# Substitutions in a minibinder against SarZ

The target is SarZ, an HTH-type transcriptional regulator from Lactobacillaceae: MVEPLRLDDQLCFALYKAQKQFNHFYAKALAPYQLTYPQYISLLSLYEHGTMSVKALGQTLDLDSGTLTPLLKRLEKDDWIVRSRSTEDERRVDVSLTDKALGLRDEIFAHVGSCMELLDMAPEVYAMIRGNVAEVDSQLSKIDDEQLTAMK

The starting design is an 89-residue minibinder: GLTQEEVEEAIRELYSQFGLKPSDDFEEDAEDFLDALEDPDMSVDSIQELFQILFGTKLAELETLEAFQRFEDDMAELVEELVDRQRNQ

The two are predicted to dock like this:
């Protein structure tokens, strides 16, 4: 019979604590721009890829449409993005950065980058940890709910 | 099910416990959140995430990490309570 590990030895507890710390970190770092972390990563994706469909953006961010639509509505109201109907497929909505967003890119990147440097983490260590976390995500995604609720 | 007034009141009470004031967009954000609560295909996890997107900018106004974490915990509990009320009534 396998028993749970001590709390401080559990991977999931480490991730739980780190998530709460990152939530606080980004809330403070992004406050000057009045952005939440999901809004920020939405903008990052658009800075990297240019104009994207709402569907493609949702897939990139792992957000369903029920979450993404209100997020984009708020970004559009605050003049970060414009949503427009595609001329090629009227059912497709495209998301583009505004002049405000483009004009603030370097400032936001410099500010958030300087906040990230406070982690004092070597780039190779950061990459290794990110890769290990991505593997945990991959392994968890293979497990379905029925496997978790089966009584033994 | 829940009304918009009930959703707004619950969130206002959460804010009040932490000394926070609703944003100018509060009523519109509450409407969007109620739409999500009414969508049977949205998971509880997705609804939790939407709550953070719509109402979580206020977290930056909290002065201590302890208050921030307590607010996050209370937000998650409130969302589960609202989902339960919407789906079991």
């Amino acid at each position: 019979m396998v028993e749970p590990l001590r709390l401080d030895d559990q991977l999931c507890f480490a991730l739980y604590k780190a998530q709460k710390q990152f939530n606080h970190f980004y809330a403070k770092a992004l406050a000057p721009y009045q952005l939440t972390y999901p809004q920020y990563i939405s903008l990052l994706s658009l800075y990297e890829h240019g104009t994207m469909s709402v569907k493609a953006l949702g897939q990139t961010l792992d957000l369903d449409s029920g979450t993404l639509t209100p997020l984009l509505k708020r970004l559009e109201k605050d003049d970060w993005i414009v949503r427009s109907r595609s001329t090629e497929d009227e059912r497709r909505v495209d998301v583009s950065l505004t002049d405000k967003a483009l004009g603030l890119r370097d400032e936001i990147f410099a500010h958030v980058g300087s906040c990230m440097e406070l982690l004092d983490m070597a780039p190779e260590v950061y990459a290794m940890i990110r890769g290990n976390v991505a593997e945990v995500d991959s392994q968890l995604s293979k497990i379905d709910d029925e496997q978790l609720t089966a009584m033994k | 099910g829940l009304t918009q007034e009930e959703v707004e009141e619950a969130i206002r009470e959460l804010y009040s416990q932490f000394g926070l004031k609703p944003s100018d967009d509060f009523e519109e954000d509450a409407e969007d959140f109620l739409d999500a609560l009414e969508d049977p295909d949205m998971s509880v996890d997705s609804i939790q995430e939407l709550f953070q997107i719509l109402f979580g900018t206020k977290l930056a106004e909290l002065e201590t990490l302890e208050a921030f974490q307590r607010f996050e915990d209370d937000m998650a509990e409130l969302v589960e309570e609202l989902v339960d009320r919407q789906r079991n009534q």

The site on the target is mostly helical. One stretch presents K20, Q21, N23, H24, A27 and K28, followed by a loop carrying Q34, L35 and T36. Target P38, P70 and L71 offer nonpolar surface, while K73, R74 and K77 form a positively charged patch.

All structures and binding effects described here are computed predictions, not experimental measurements. Each step alters the binder that is the running best, initially the starting design.

## Step 1: D73A

Problem: Is D73A tolerated without loss of predicted affinity?

Solution: Yes, predicted affinity is about unchanged. Binder D73, in helix 4, forms a salt bridge with target K20, whereas alanine makes no lasting contact. The bridge therefore seems to contribute little. The starting design remains the running best.

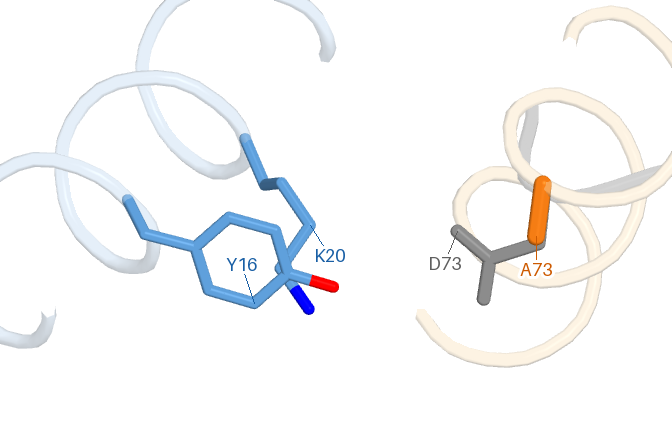
D73A with target Y16 and K20, showing the old side chain in gray, the new one in orange and target residues in blue. Throughout, dashed lines are the polar contacts of just the one model drawn; the description keeps to bonds found in a majority of the models.

## Step 2: D32S+L50Y+Q69R

Problem: Would D32S+L50Y+Q69R be considered an affinity-maturing change?

Solution: No, it severely erodes predicted affinity. Beforehand, binder D32 in helix 2 pairs with target K73, binder L50 in helix 3 rests on target P70, and binder Q69 in helix 4 lies against target K20. The variant cannot be placed reliably on the target, so its contacts are unknown. A lost charge pair, an oversized ring or repulsion between arginine and lysine could each contribute. None is kept.

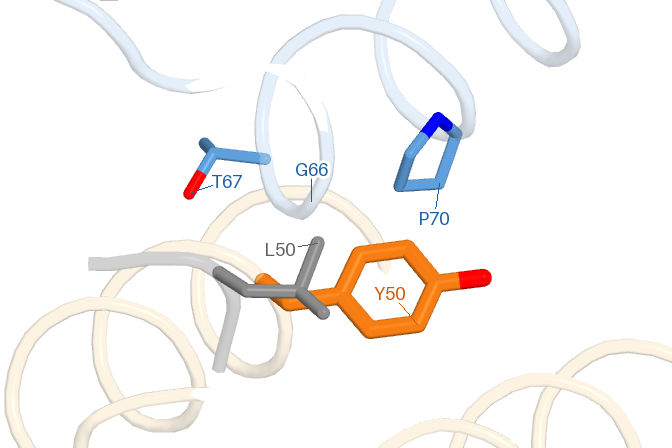
L50Y with target G66, T67 and P70.

## Step 3: D29E

Problem: Does D29E weaken binding?

Solution: No, modelled binding looks unaffected. Binder D29, in helix 2, makes a salt bridge to target R74, which the longer glutamate only grazes. Keeping a negative charge nearby may be enough, or the bridge may matter little. D29 stays.

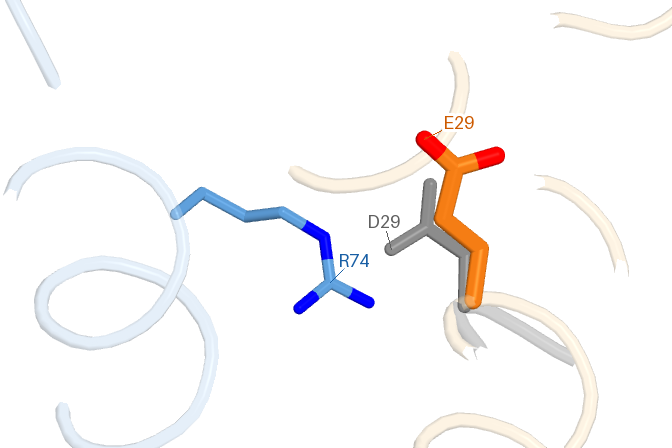
D29E with target R74.

## Step 4: D25Y+T57Q+D73Y

Problem: Imagine a binder that differs from the running best only by D25Y+T57Q+D73Y. How would its affinity compare?

Solution: Predicted affinity is comparable. Binder loop residue D25 bridges to target R74 and K77 but sits near the like charge of target D78. Tyrosine gives up the bridges, lies against R74 and D78, and hydrogen bonds to the latter.

In helix 3, binder Q57 keeps threonine's contact with target T36 and adds hydrogen bonds to target Q39 and the Q34 backbone. Binder Y73 loses the bridge to target K20, while binder E28 gains packing against target K77. Gains and losses may cancel, and the set is not kept.

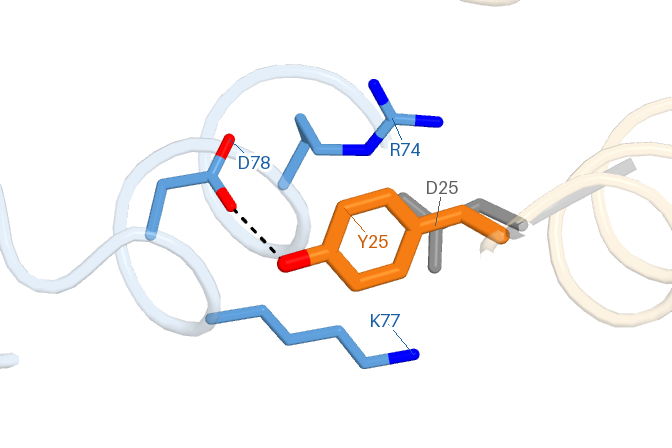
D25Y with target R74, K77 and D78.

## Step 5: D73Y

Problem: Is D73Y alone tolerated without loss of affinity?

Solution: Yes, computed affinity holds level. Like alanine, tyrosine gives up the salt bridge to target K20 and finds no stable partner. With both a small and a large replacement tolerated, this position appears to carry little of the interface. The running best is unchanged.

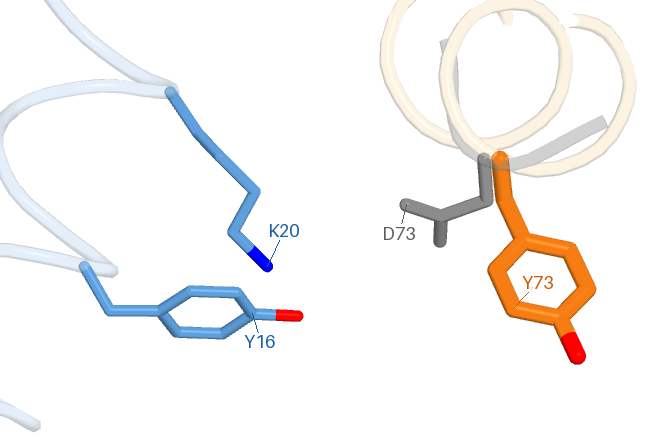
D73Y with target Y16 and K20.

## Step 6: Q52I

Problem: Would Q52I count as an affinity-maturing change?

Solution: Yes, it is predicted to mature affinity. Both glutamine and isoleucine at this helix 3 position only brush target T36, so direct contact does not explain the gain. Binder T57 newly rests against target Q34, which may reflect a subtle change in how the helix sits. Q52I joins the running best.

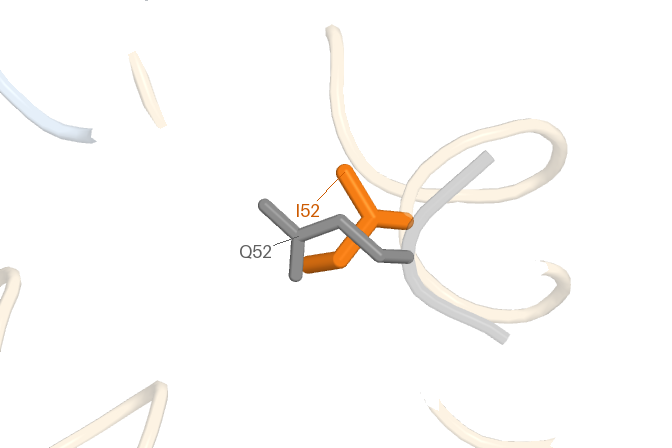
Q52I, with no target residue near enough to be drawn.

## Step 7: L50F+L54V+T64E

Problem: Does L50F+L54V+T64E weaken binding?

Solution: Yes, predicted binding is far weaker. The altered positions keep their contacts: in helix 3, binder residue 50 still meets target P70 and binder residue 54 retains its backbone hydrogen bond to target R74, while binder loop residue 64 still skims target H24. Elsewhere, binder D25 loses its bridge to target R74 and its unfavorable closeness to target D78.

These changes hardly explain so large a drop. A rigid phenylalanine or a beta-branched valine might unsettle helix 3, but neither is tested alone. The set is dropped.

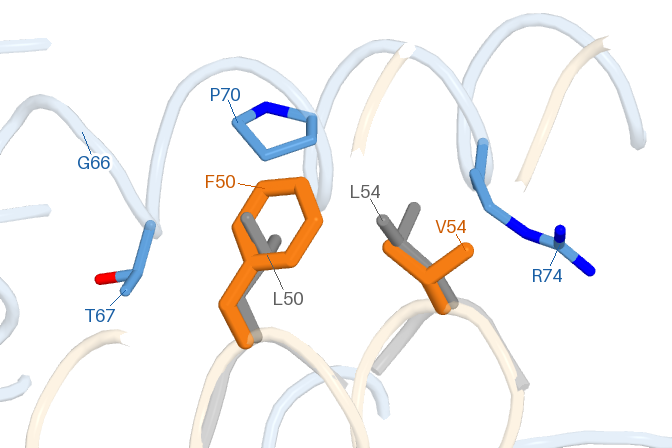
L50F and L54V with target G66, T67, P70 and R74.

## Step 8: Q69F

Problem: Imagine the running best with only Q69F added. How would its affinity compare?

Solution: Expected affinity is roughly unchanged. Binder Q69 lies against target K20, and phenylalanine extends that contact to target Q21. An aromatic ring can cover the hydrocarbon portions of both side chains, but the extra contact brings no clear benefit in this design. The substitution is not adopted here.

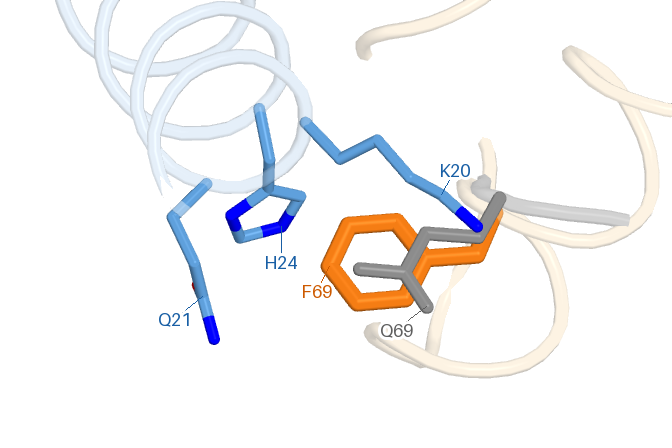
Q69F with target K20, Q21 and H24.

## Step 9: A36G+L65K+A67V

Problem: Is A36G+L65K+A67V tolerated without loss of affinity?

Solution: Yes, and predicted affinity even improves. Binder positions 36, in helix 2, and 67, in helix 4, have no persistent target contact before or after. Binder K65, also in helix 4, leans on target H24 as leucine did, and binder D25 is no longer close to the like charge of target D78.

Lysine may suit a partly exposed position, offering a nonpolar stem and a water-friendly tip, but no single substitution can be credited. All three are carried forward.

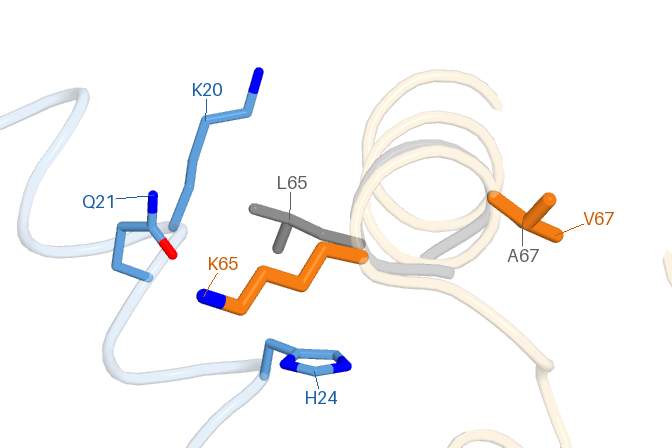
L65K and A67V with target K20, Q21 and H24.

## Step 10: K65R

Problem: Would K65R be considered an affinity-maturing change?

Solution: No, modelled affinity stays flat. Arginine preserves the positive charge and the contact with target H24, and adds a hydrogen bond to target Q21. Such a bond may gain little if it merely replaces one to water. K65 stays.

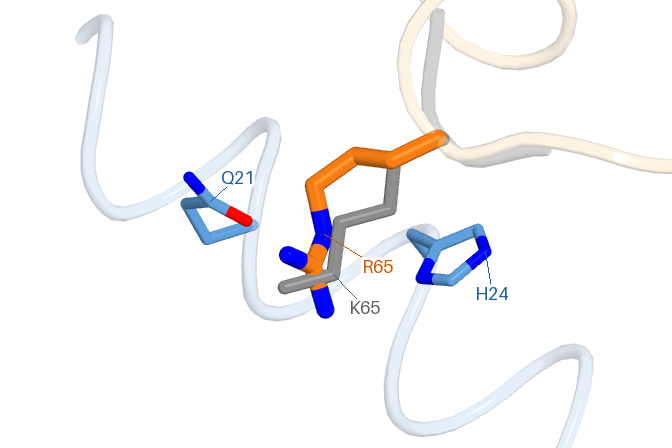
K65R with target Q21 and H24.

## Step 11: E72I

Problem: Does E72I weaken binding?

Solution: Yes, it is predicted to. Binder E72, in helix 4, both touches target N23 and hydrogen bonds to it. Isoleucine cannot form that bond and holds no steady contact, probably leaving the asparagine's amide without a useful partner. E72 is retained.

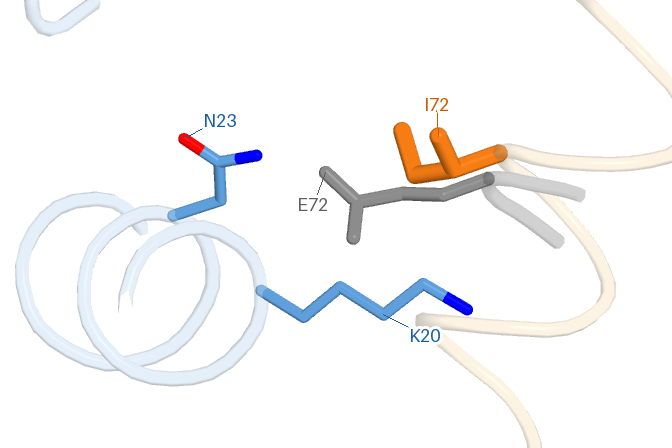
E72I with target K20 and N23.

## Step 12: E72Y

Problem: Suppose the only difference from the running best is E72Y. How would affinity compare?

Solution: Computed affinity is lower. Tyrosine stays against target N23 but, despite its hydroxyl, does not reproduce glutamate's hydrogen bond. Both replacements at this position lose that bond, suggesting that contact alone is insufficient. E72 again stays.

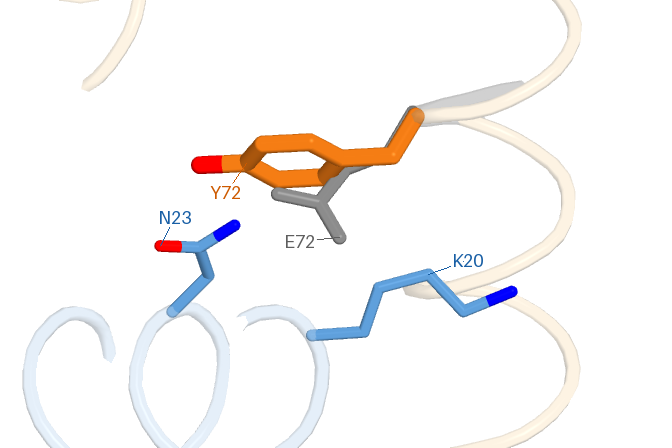
E72Y with target K20 and N23.

## Step 13: K65F

Problem: Is K65F tolerated without loss of affinity?

Solution: Yes, with predicted affinity about the same. Phenylalanine keeps the contact with target H24 and spreads onto target K20 and Q21, while binder L50 gains contact with target T67. Position 65 thus seems not to require a positive charge, and every side chain tried there reaches the histidine. The running best keeps lysine.

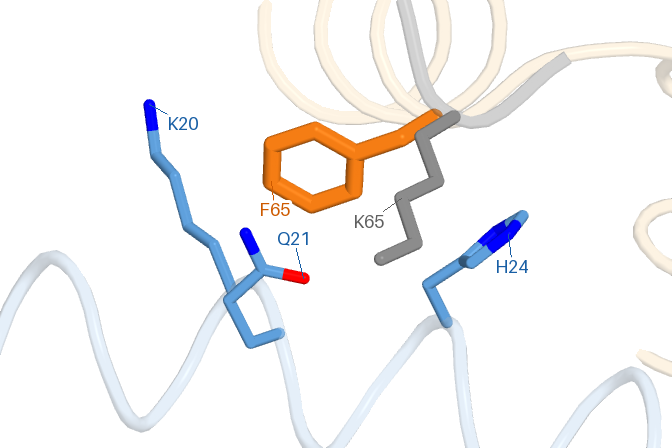
K65F with target K20, Q21 and H24.

## Step 14: Q69F

Problem: Would Q69F be affinity-maturing in the present running best?

Solution: Yes, it raises predicted affinity. As in step 8, phenylalanine covers target K20 and Q21 where glutamine meets only K20. The background now includes A36G+L65K+A67V, so the benefit appears to depend on that set. Binder residue 65, one helical turn away, is a plausible influence, though the contacts do not establish this. Q69F is carried forward.

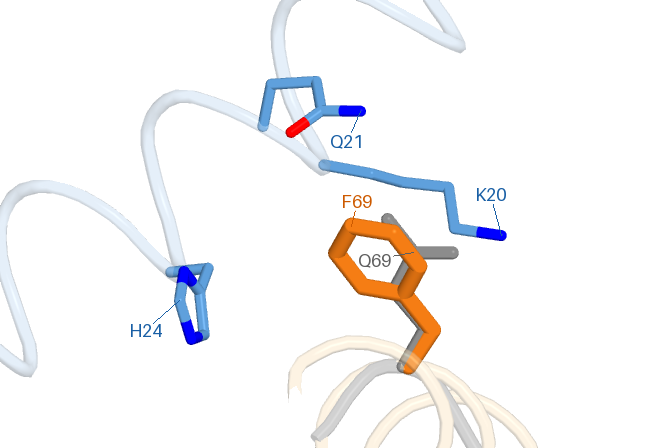
Q69F with target K20, Q21 and H24.

## Step 15: T57F+A60W+F69D

Problem: Does T57F+A60W+F69D weaken binding?

Solution: Yes, modelled binding weakens greatly. Binder T57 rests on target Q34 and L35, whereas phenylalanine leaves that loop for target R74. Also in helix 3, binder W60 keeps alanine's backbone hydrogen bond to target K28 and adds contact with target A31 and Q34.

Binder D69 scarcely reaches target K20 and loses target Q21, to which binder K65 also loses a hydrogen bond. Removing the ring at 69 and crowding helix 3 could both be costly, but their effects cannot be separated. The set is discarded.

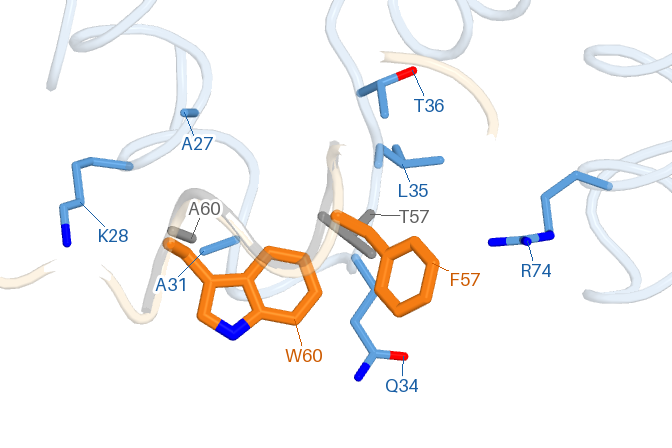
A60W and T57F with target A27, K28, A31, Q34, L35, T36 and R74.

## Step 16: E28D

Problem: Imagine a version differing from the running best only by E28D. How would its affinity compare?

Solution: Predicted affinity is comparable. Binder E28, in helix 2, lies along target K73 and forms salt bridges with it and target K77. The shorter aspartate only grazes target R74 and K77. As at binder position 29, general charge complementarity may matter more than a particular bridge. E28 stays.

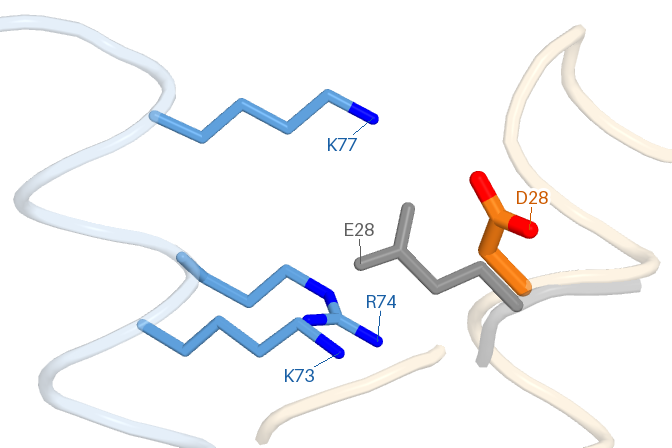
E28D with target K73, R74 and K77.

## Step 17: I53H

Problem: Is I53H tolerated without loss of affinity?

Solution: No, predicted affinity falls steeply. Binder I53, in helix 3, nestles against target P38, T67 and L71, and histidine keeps only the L71 contact. A flat, polar ring probably fits this largely nonpolar surface much less well than a branched hydrocarbon does. I53 is retained.

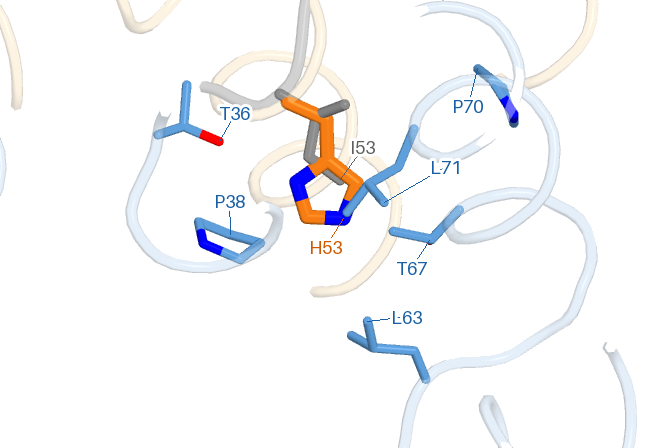
I53H with target T36, P38, L63, T67, P70 and L71.

## Step 18: I52R

Problem: Would I52R be considered an affinity-maturing change?

Solution: No, it erodes computed affinity. Binder I52 lightly touches target T36 and P38, and arginine has equally faint contact with target N23 and T36, so the contacts explain little. Since isoleucine outperforms both glutamine and arginine, the position may prefer a compact nonpolar side chain. I52 stays.

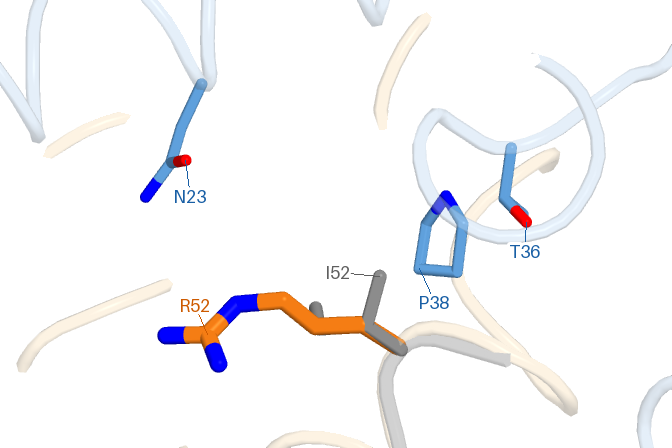
I52R with target N23, T36 and P38.

## The final design: A36G+Q52I+L65K+A67V+Q69F

The overall best is the design from step 14, which has a confidently modelled interface and is predicted to bind far better than the start.

Its sequence is: GLTQEEVEEAIRELYSQFGLKPSDDFEEDAEDFLDGLEDPDMSVDSIQELFIILFGTKLAELETKEVFFRFEDDMAELVEELVDRQRNQ

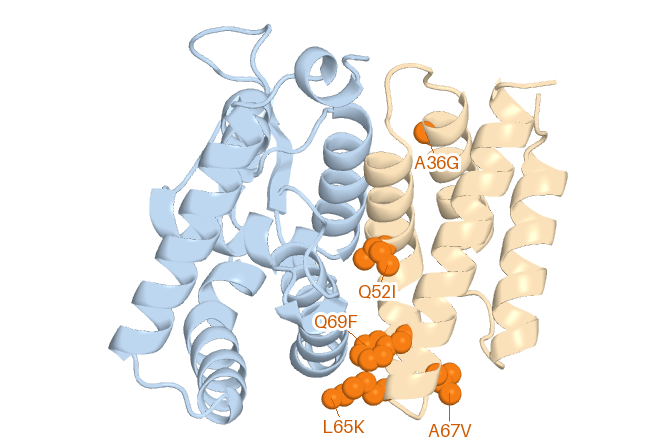
The final complex, with the target in pale blue, the binder in pale orange and side chains that differ from the start as orange spheres.

## What this target wants from a binder

The predictions favor aliphatic side chains along binder helix 3. The clearest case is I53 against target P38, T67 and L71, with I52 helping despite little direct contact. Binder L50 covers target T67 and P70, and binder T57 meets target Q34 and L35. Aromatic replacements at 50 and 57 appear only in combinations that fare far worse, which argues for caution without proving them responsible.

In helix 4, the predictions favor a hydrogen-bonding glutamate at 72 for target N23 and, in the final background, phenylalanine at 69 over target K20 and Q21. Binder position 65 accepts lysine, arginine or phenylalanine against target H24, and position 73 is also permissive.

Acidic binder residues 25, 28, 29 and 32 face target K73, R74 and K77, although several individual salt bridges appear dispensable. Other contacts are present but untested by substitution, including binder F68 against target N23, H24 and A27, and binder S46 bonded to target D64. Target K28 is held by backbone hydrogen bonds from binder residues 60 and 62.

The predictions argue against histidine at binder position 53, arginine at 52 and replacements that sacrifice the hydrogen bond at 72. They also caution against adding bulk simply to make more contact.